# Shaping a minibinder against a methyltransferase domain

One aspartate stands out in this site, sitting on a strand among helices and loops, where it hydrogen-bonds to a binder tyrosine. The target is a methyltransferase type 12 domain-containing protein from Alphaproteobacteria, and the 81-residue minibinder meets it with two helices. All structures and outcomes here are computed predictions, not assay results.

Target sequence: MRHYEACLDRHGDSHRGVDWPNPQDAETRYAVMLDLLAGGPDDASLLDVGCGAGHLLEHIRRHDRRIAYTGLDISPAFVELCRRKFPEQRFLCLDLLADDGLDTTFDYVVMNGVFTERVGLADAEMWDFFTRLVERAFDRCRLGIAFNVMSKHVDWERADLFHVSYDRMAEFVGRRLSRHYRFRADYGLYEFTTYVFRAPNTA

Starting binder: NREELMEEILEQVEAMKEVMERMREQMQREIEDIRENSDGDDADEKVKEVRKDYKIAIIFAEIYMRKQILMLMIELEEEEE

Predicted complex (target, then binder):
């Protein structure tokens, strides 16, 4: 518990310095991520980059979605946890940027909640990391990717969060990935989701 | 089971430290490789880029893993009800 409390105390004047995740908000994010697959093939393959404890997979199963899921995480302990929870599912333990061992591609790649915090990084450093990881994920998709970042259309930007404007995102995505992109910001959270497709998406 | 979730949280905290140490060790191995295969100013420039890349990757990995551990902590609190 001392390590737990030390990890949470950085917020200063709160009782525990903890941002309390809202289960409804988490479920909304999962559904928004999976909107990427709308109009796609049956049993599409999906790579969940930063799968953590497998909560997106739990959502997929609760909603009876037909998705060929693979989870990926840098942490061996999270991958081992996922393998115990879901012994029939495939989980990979690797760093997508540093490991050339991922030779396979997937119909879709999602990165949910990977880019929200930037504590300790300058904007240029976080931007460089973000663009490199998104480009690597796009190289591993056959059809499209989705990811979320904090919006600049908020009452107050937090210095420890990664806020991106629509113009900056559109310039990056259009120049480096594809002209076939969609932003979604209509789901009641302070973030937006970017979907990038290799071909025109009329679904 | 709350006790199993608590043990898992502690394992994840220790795993976070191990991941970060492994990344530092990998950085040192890459630096040694550069020094063995490059000379002078060229080697110095390559080492500088490797150190920058690993600094960023390690900070990001810590931020990411702290968030995932927090998600497990929330599950523990929900089970206490």
């Amino acid at each position: 518990m001392r390590h737990y409390e030390a990890c949470l105390d950085r917020h200063g004047d709160s009782h525990r310095g903890v941002d309390w995740p809202n289960p409804q908000d988490a479920e909304t994010r999962y559904a928004v991520m999976l909107d990427l697959l709308a109009g796609g093939p049956d049993d599409a393959s999906l790579l969940d980059v930063g799968c953590g404890a497998g909560h997106l997979l739990e959502h997929i199963r609760r909603h009876d979605r037909r998705i060929a899921y693979t989870g990926l995480d840098i942490s061996p302990a999270f991958v081992e946890l996922c393998r115990r929870k879901f012994p029939e599912q495939r989980f990979l333990c690797l760093d997508l940027l540093a490991d050339d061992g991922l030779d396979t591609t997937f119909d879709y790649v999602v990165m949910n909640g990977v880019f929200t915090e930037r504590v300790g990084l300058a904007d240029a450093e976080m931007w460089d990391f973000f663009t490199r990881l998104v480009e690597r994920a796009f190289d591993r998709c056959r059809l499209g990717i989705a990811f979320n970042v904090m919006s600049k259309h908020v009452d107050w930007e937090r210095a420890d969060l990664f806020h991106v404007s629509y113009d900056r995102m559109a310039e990056f995505v259009g120049r480096r990935l594809s002209r076939h992109y969609r932003f979604r910001a209509d789901y009641g959270l302070y973030e937006f989701t970017t979907y990038v497709f290799r071909a025109p998406n009329t679904a | 089971n709350r006790e199993e979730l608590m043990e898992e949280i502690l394992e994840q905290v220790e795993a976070m430290k191990e991941v970060m140490e492994r990344m530092r060790e990998q950085m040192q191995r890459e630096i040694e490789d550069i020094r063995e295969n490059s000379d002078g100013d060229d080697a110095d420039e390559k080492v500088k880029e490797v150190r920058k890349d690993y600094k960023i990757a390690i900070i990001f990995a810590e931020i990411y893993m702290r968030k995932q551990i927090l998600m497990l902590m929330i599950e523990l609190e929900e089970e206490e009800e």

Each mutant carries substitutions in the template, the best binder design so far.

## Lysine in place of Glu30

Problem: Glu30, on helix 1, has no steady target contact. What does lysine here do to binding?

Solution: It greatly improves predicted binding. Lys30 forms a salt bridge with target Asp99, so the likely benefit is a positive charge beside an acidic loop residue. This mutant becomes the template.

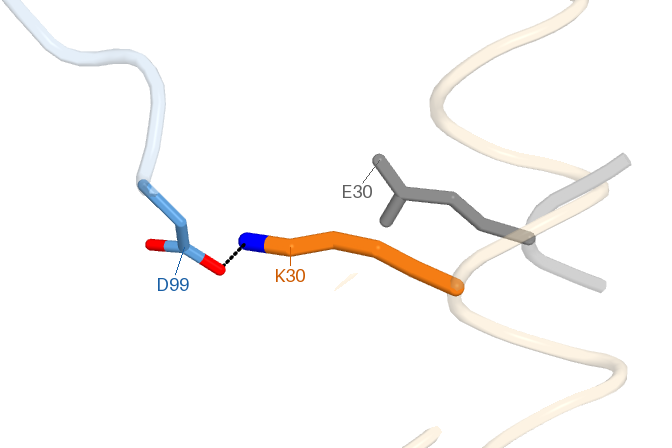
Lysine in place of Glu30 near target Asp99, with the old side chain gray, the new orange and target residues blue. Only one of the repeated predictions is pictured each time, with dashes for its possible hydrogen bonds; the text counts only contacts that most of the models share.

## Arginine in place of Lys30

Problem: Lys30 pairs with target Asp99. Would arginine make a stronger or weaker candidate?

Solution: Much weaker, the prediction suggests. Arg30 holds no steady contact. Charge alone seems insufficient, perhaps because the broader guanidinium group fits poorly. Lysine stays.

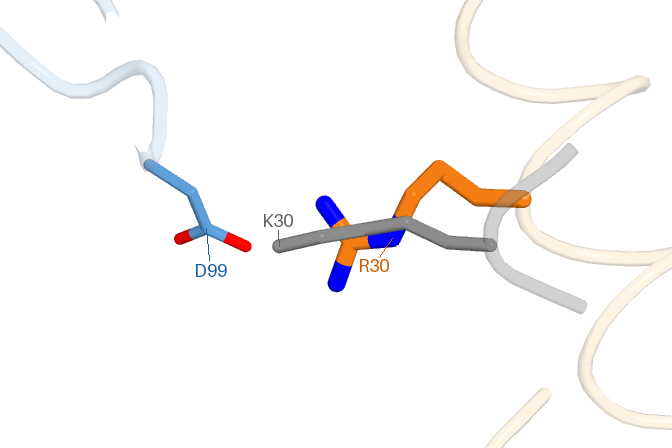
Arginine in place of Lys30, near target Asp99.

## Serine in place of Glu8, glutamine in place of Leu72

Problem: Glu8 (helix 1) forms a salt bridge with target Arg84, and Leu72 (helix 2) rests against target Phe78 and Leu81. True or false: this mutant would outperform the template.

Solution: False, it is predicted to underperform. Both new residues only graze the target, although binder Glu11 takes over the salt bridge. Lost hydrophobic packing may contribute. Neither substitution is kept.

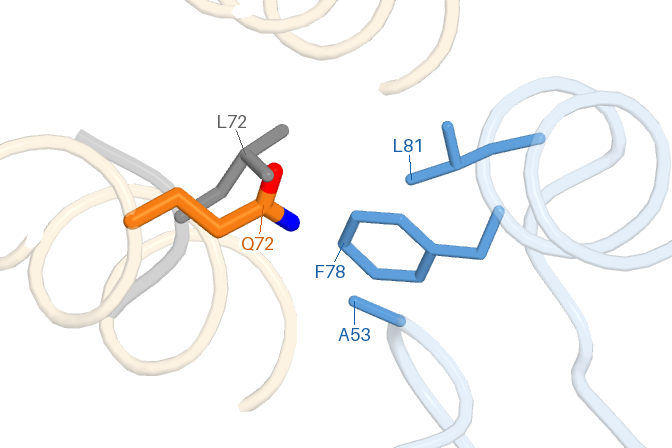
Glutamine in place of Leu72, with target Ala53, Phe78 and Leu81.

## Asparagine in place of Gln68, glutamine in place of Glu81

Problem: Gln68 (helix 2) lies against target Phe78, while terminal Glu81 has no steady partner. What happens to binding?

Solution: Predicted binding suffers badly, and the template stands. Asn68 touches target Gly52 and Phe78, and Gln81 remains free. The contacts do not explain the drop.

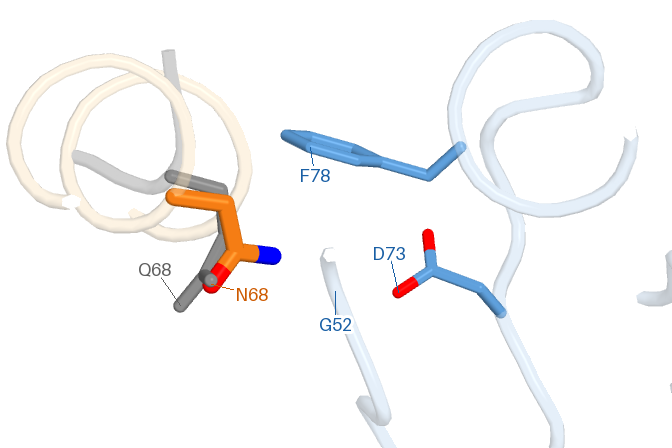
Asparagine in place of Gln68, with target Gly52, Asp73 and Phe78.

## Aspartate in place of Gln12, histidine in place of Arg66

Problem: Gln12 (helix 1) touches target Ala77 and Phe78, and Arg66 (helix 2) touches target Met1. Is this mutant a stronger or weaker candidate?

Solution: Far weaker, as modelled, and it is dropped. No reliable binding arrangement emerges. A short, charged aspartate may suit that nonpolar patch poorly, but either substitution could be responsible.

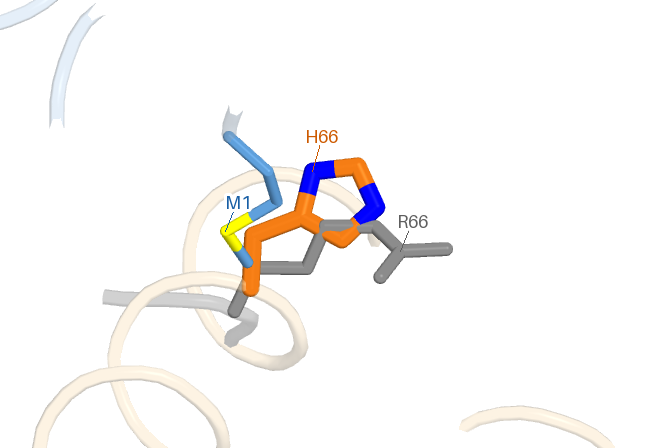
Histidine in place of Arg66 near target Met1, with the mutant overlaid on the template's pose.

## Leucine in place of Glu8, tryptophan in place of Phe60

Problem: Glu8 pairs with target Arg84, and Phe60 (helix 2) nestles among target Val114, Phe115, Met126 and Phe129. True or false: this mutant would outperform the template.

Solution: True, it is predicted to bind better. Leu8 trades the salt bridge for packing against target Leu81. Trp60 touches target Val114, Met126 and Phe129 and hydrogen-bonds to the Val114 backbone, as its ring NH allows. Either substitution may help, and both enter the template.

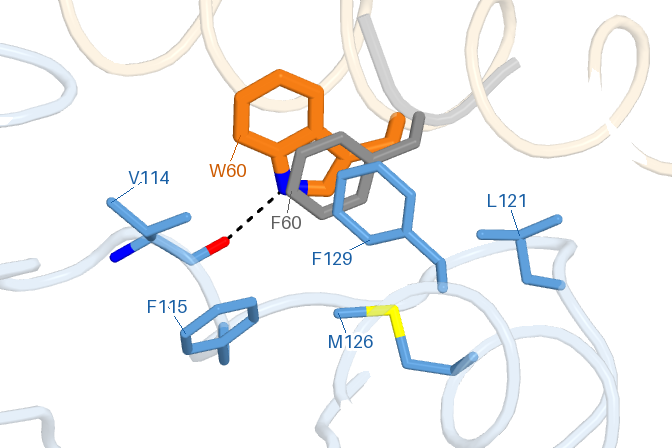
Tryptophan in place of Phe60, with target Val114, Phe115, Leu121, Met126 and Phe129.

## Leucine in place of Ala15, valine in place of Ile74

Problem: Ala15 (helix 1) sits against target Pro76 and Ala77, and binder Ile74 (helix 2) against target Trp20 and Pro21. How does binding respond?

Solution: Predicted binding falls sharply. The binder adopts a different pose, with Leu15 just brushing target Leu81 and Val74 retaining target Trp20. Leucine may be too bulky, though its effect is not isolated. The template stands.

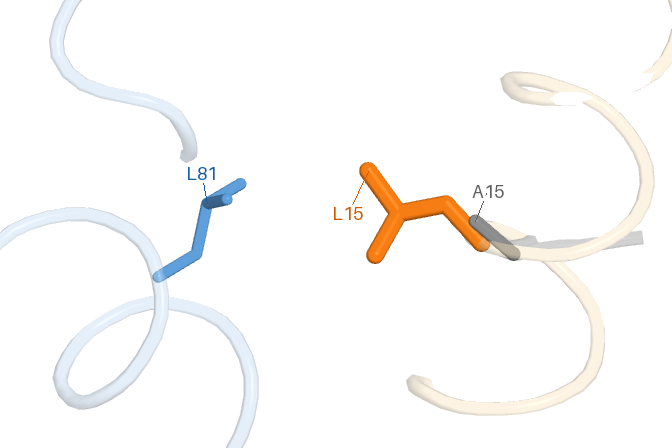
Leucine in place of Ala15 near target Leu81, with the old binder overlaid on the new pose.

## Tryptophan in place of Lys30, alanine in place of Gln68

Problem: Lys30 pairs with target Asp99, and Gln68 touches target Phe78. Would this candidate be stronger or weaker?

Solution: Much weaker, by prediction, so it is discarded. Its placement on the target is uncertain. Tryptophan cannot form a salt bridge and alanine has little reach, so both may contribute.

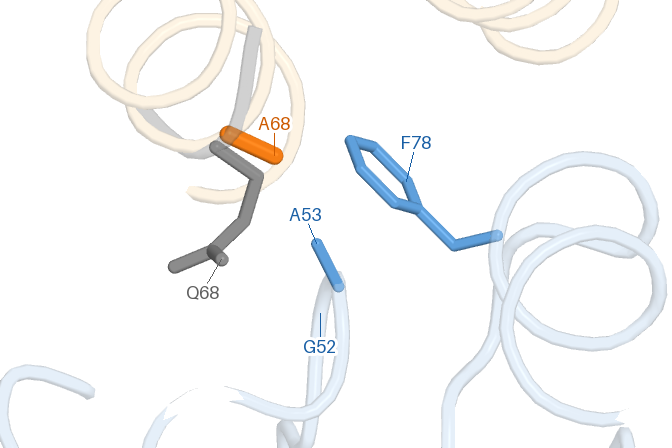
Alanine in place of Gln68, overlaid on the template's pose, with target Gly52, Ala53 and Phe78.

## Methionine in place of Val19, phenylalanine in place of Ile74

Problem: Val19 (helix 1) touches target Ile74, while the binder's own Ile74 touches target Trp20 and Pro21. True or false: this mutant would beat the template.

Solution: False, it is expected to do far worse. Both positions keep their partners, and Phe74 adds target Met1 and Pro23, but binder Ala15 loses target Pro76. Crowding is possible, though the contacts give no clear explanation. Neither substitution stays.

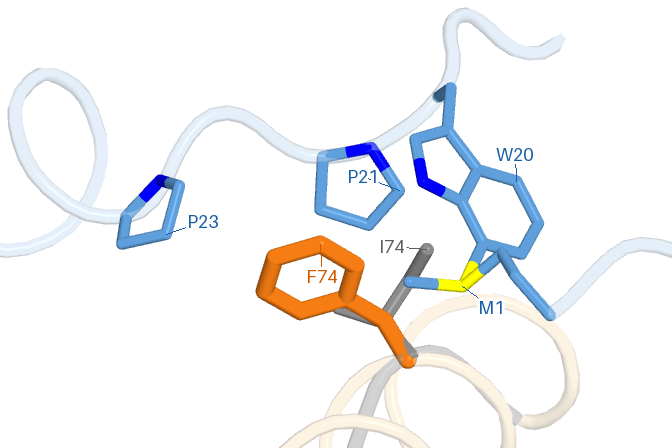
Phenylalanine in place of binder Ile74, with target Met1, Trp20, Pro21 and Pro23.

## Valine in place of Ala15

Problem: Ala15 lies against target Pro76 and Ala77. What does valine do to binding?

Solution: It severely impairs predicted binding, leaving no dependable pose. Together with the leucine mutant, this suggests room for little more than a methyl group. Alanine stays.

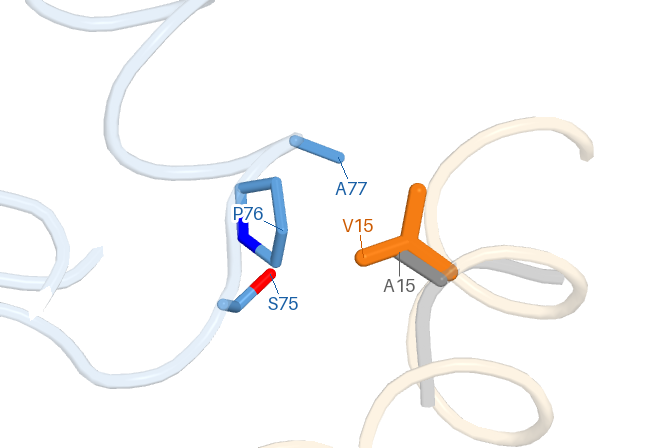
Valine in place of Ala15, with target Ser75, Pro76 and Ala77.

## Methionine in place of Glu18, threonine in place of Ile63

Problem: Glu18 (helix 1) has no steady target partner, and Ile63 (helix 2) lies along target Glu117, Arg118 and Val119. Is this candidate stronger or weaker?

Solution: Stronger, the prediction suggests. Thr63 touches target Val119 and hydrogen-bonds to its backbone, while Met18 makes no lasting contact. The pose shifts, bringing binder Ile59 against target Gly120 and binder Met65 against target Ser75. A hydroxyl plausibly suits this loop, but the two effects are not separated. Both substitutions join the template.

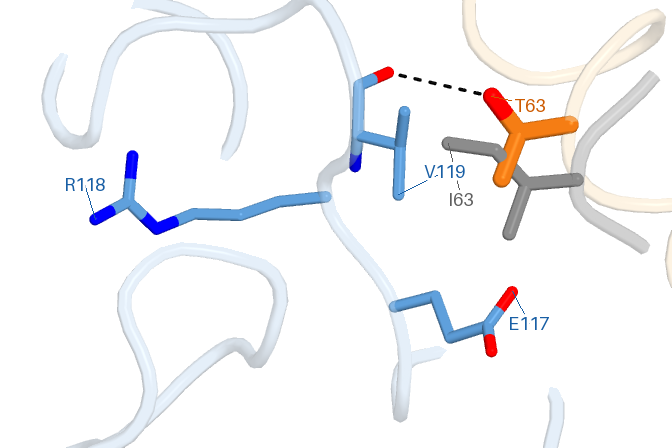
Threonine in place of Ile63, with target Glu117, Arg118 and Val119.

## Lysine in place of Arg66, tyrosine in place of Met71

Problem: On helix 2, Arg66 now lacks a steady target contact, and Met71 touches target Pro21. True or false: this mutant would outperform the template.

Solution: False, they roughly tie in predicted binding. Lys66 stays free, while Tyr71 keeps target Pro21 and hydrogen-bonds to the backbone of target Val18, without evident benefit. The template is unchanged.

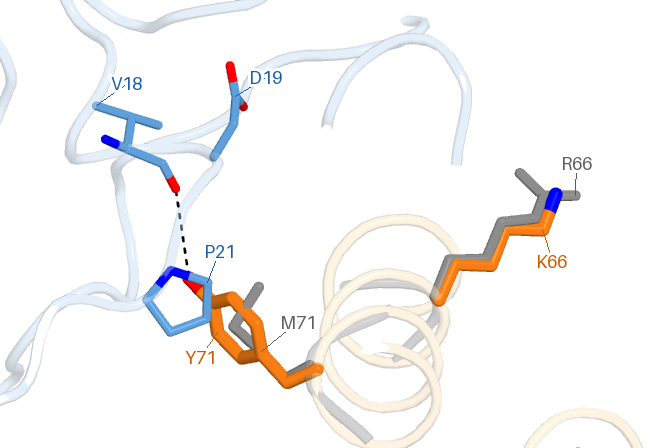
Tyrosine in place of Met71 and lysine in place of Arg66, with target Val18, Asp19 and Pro21.

## Glutamine in place of Glu11, valine in place of Ile56

Problem: Glu11 (helix 1) skims target Ala77 and Arg84, and Ile56 (helix 2) contacts target Leu121, Glu125 and Phe129. What is the effect on binding?

Solution: Essentially none is predicted, so the template stands. Gln11 skims target Ala77, and Val56 keeps the same partners, suggesting that a smaller branched side chain suffices.

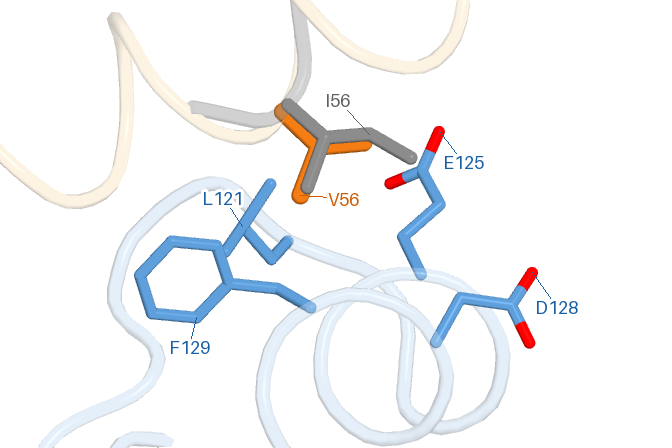
Valine in place of Ile56, with target Leu121, Glu125, Asp128 and Phe129.

## Tyrosine in place of Lys30, methionine in place of Glu81

Problem: Lys30 pairs with target Asp99, while Glu81 has no steady partner. Would this mutant be a stronger or weaker candidate?

Solution: Far weaker, as computed. Tyr30 hydrogen-bonds to target Asp99, and Met81 stays free. A neutral hydroxyl probably replaces the salt bridge poorly, although Met81 could also matter. Neither is kept.

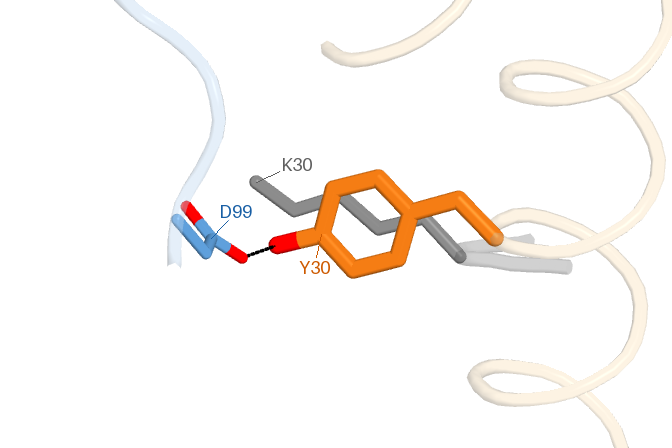
Tyrosine in place of Lys30, near target Asp99.

## Leucine in place of Thr63

Problem: Thr63 touches target Val119 and bonds to its backbone. True or false: leucine would do better.

Solution: False, predicted binding is far worse. Leu63 rests against target Arg118 and Val119 without the hydrogen bond, and binder Gln68 loses its bond to target Asp73. As with isoleucine, packing alone seems to serve this loop less well. Threonine stays.

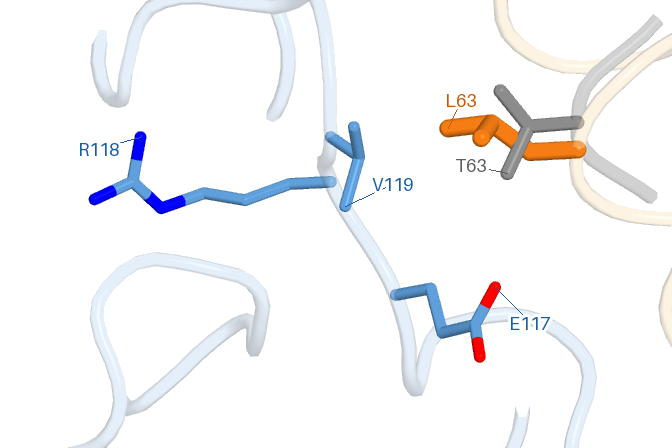
Leucine in place of Thr63, with target Glu117, Arg118 and Val119.

## Tyrosine in place of Met71

Problem: Met71 leans on target Pro21. What does tyrosine alone do to binding?

Solution: It leaves predicted binding about the same. Tyr71 retains that contact and again bonds to the backbone of target Val18, perhaps merely replacing a bond to water. Methionine stays.

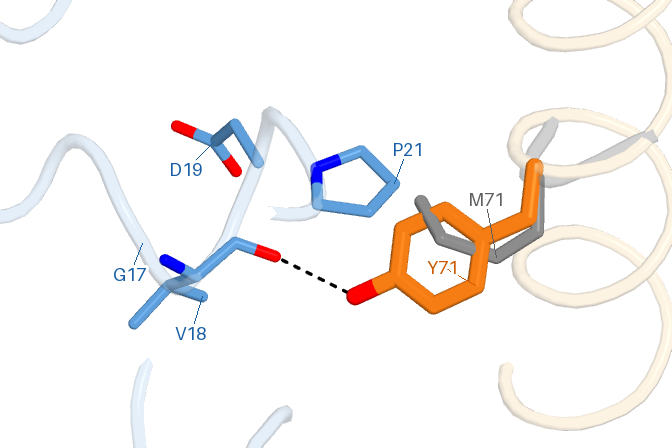
Tyrosine in place of Met71, with target Gly17, Val18, Asp19 and Pro21.

## What this target wants from a binder

The best design carries forward Leu8, Met18, Lys30, Trp60 and Thr63, and is predicted to bind far better than the starting binder.

Final binder: NREELMELILEQVEAMKMVMERMREQMQRKIEDIRENSDGDDADEKVKEVRKDYKIAIIWAETYMRKQILMLMIELEEEEE

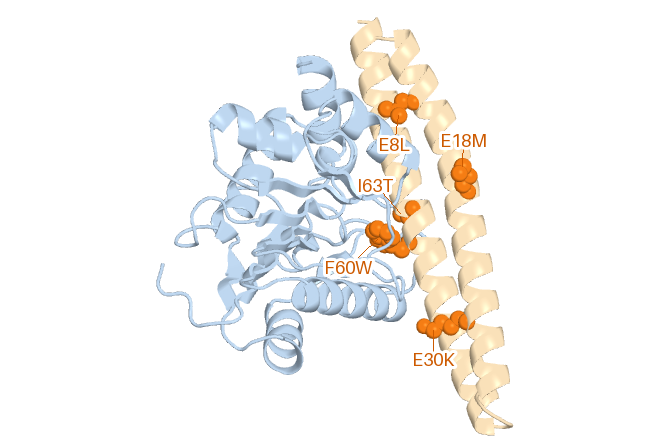
The final complex, with the target pale blue, the binder pale orange and side chains that differ from the start as orange spheres.

On helix 1, the predictions favor lysine at position 30, facing target Asp99, and a small alanine at 15, against target Pro76. On helix 2, they favor threonine at 63 for the backbone of target Val119 and accept isoleucine or valine at 56. Tryptophan at 60, offering a large ring and a bond to target Val114, is favored together with leucine at 8.

In the confidently modelled final interface, binder Tyr64 and Gln68 hydrogen-bond to the strand aspartate, target Asp73. Binder Gln12, Gln68 and Leu72 surround target Phe78, while binder Asp53, Lys55 and Lys67 pair with target Arg132, Glu125 and Glu117, respectively. Tyr64 and these salt bridges remain untested by substitution.

The predictions argue against added bulk at 15, leucine at 63 and replacing Lys30, even with arginine. Paired substitutions also suggest caution about shortening Gln12 or Gln68, making position 72 polar, or enlarging positions 19 and 74. An extra contact does not by itself improve predicted binding.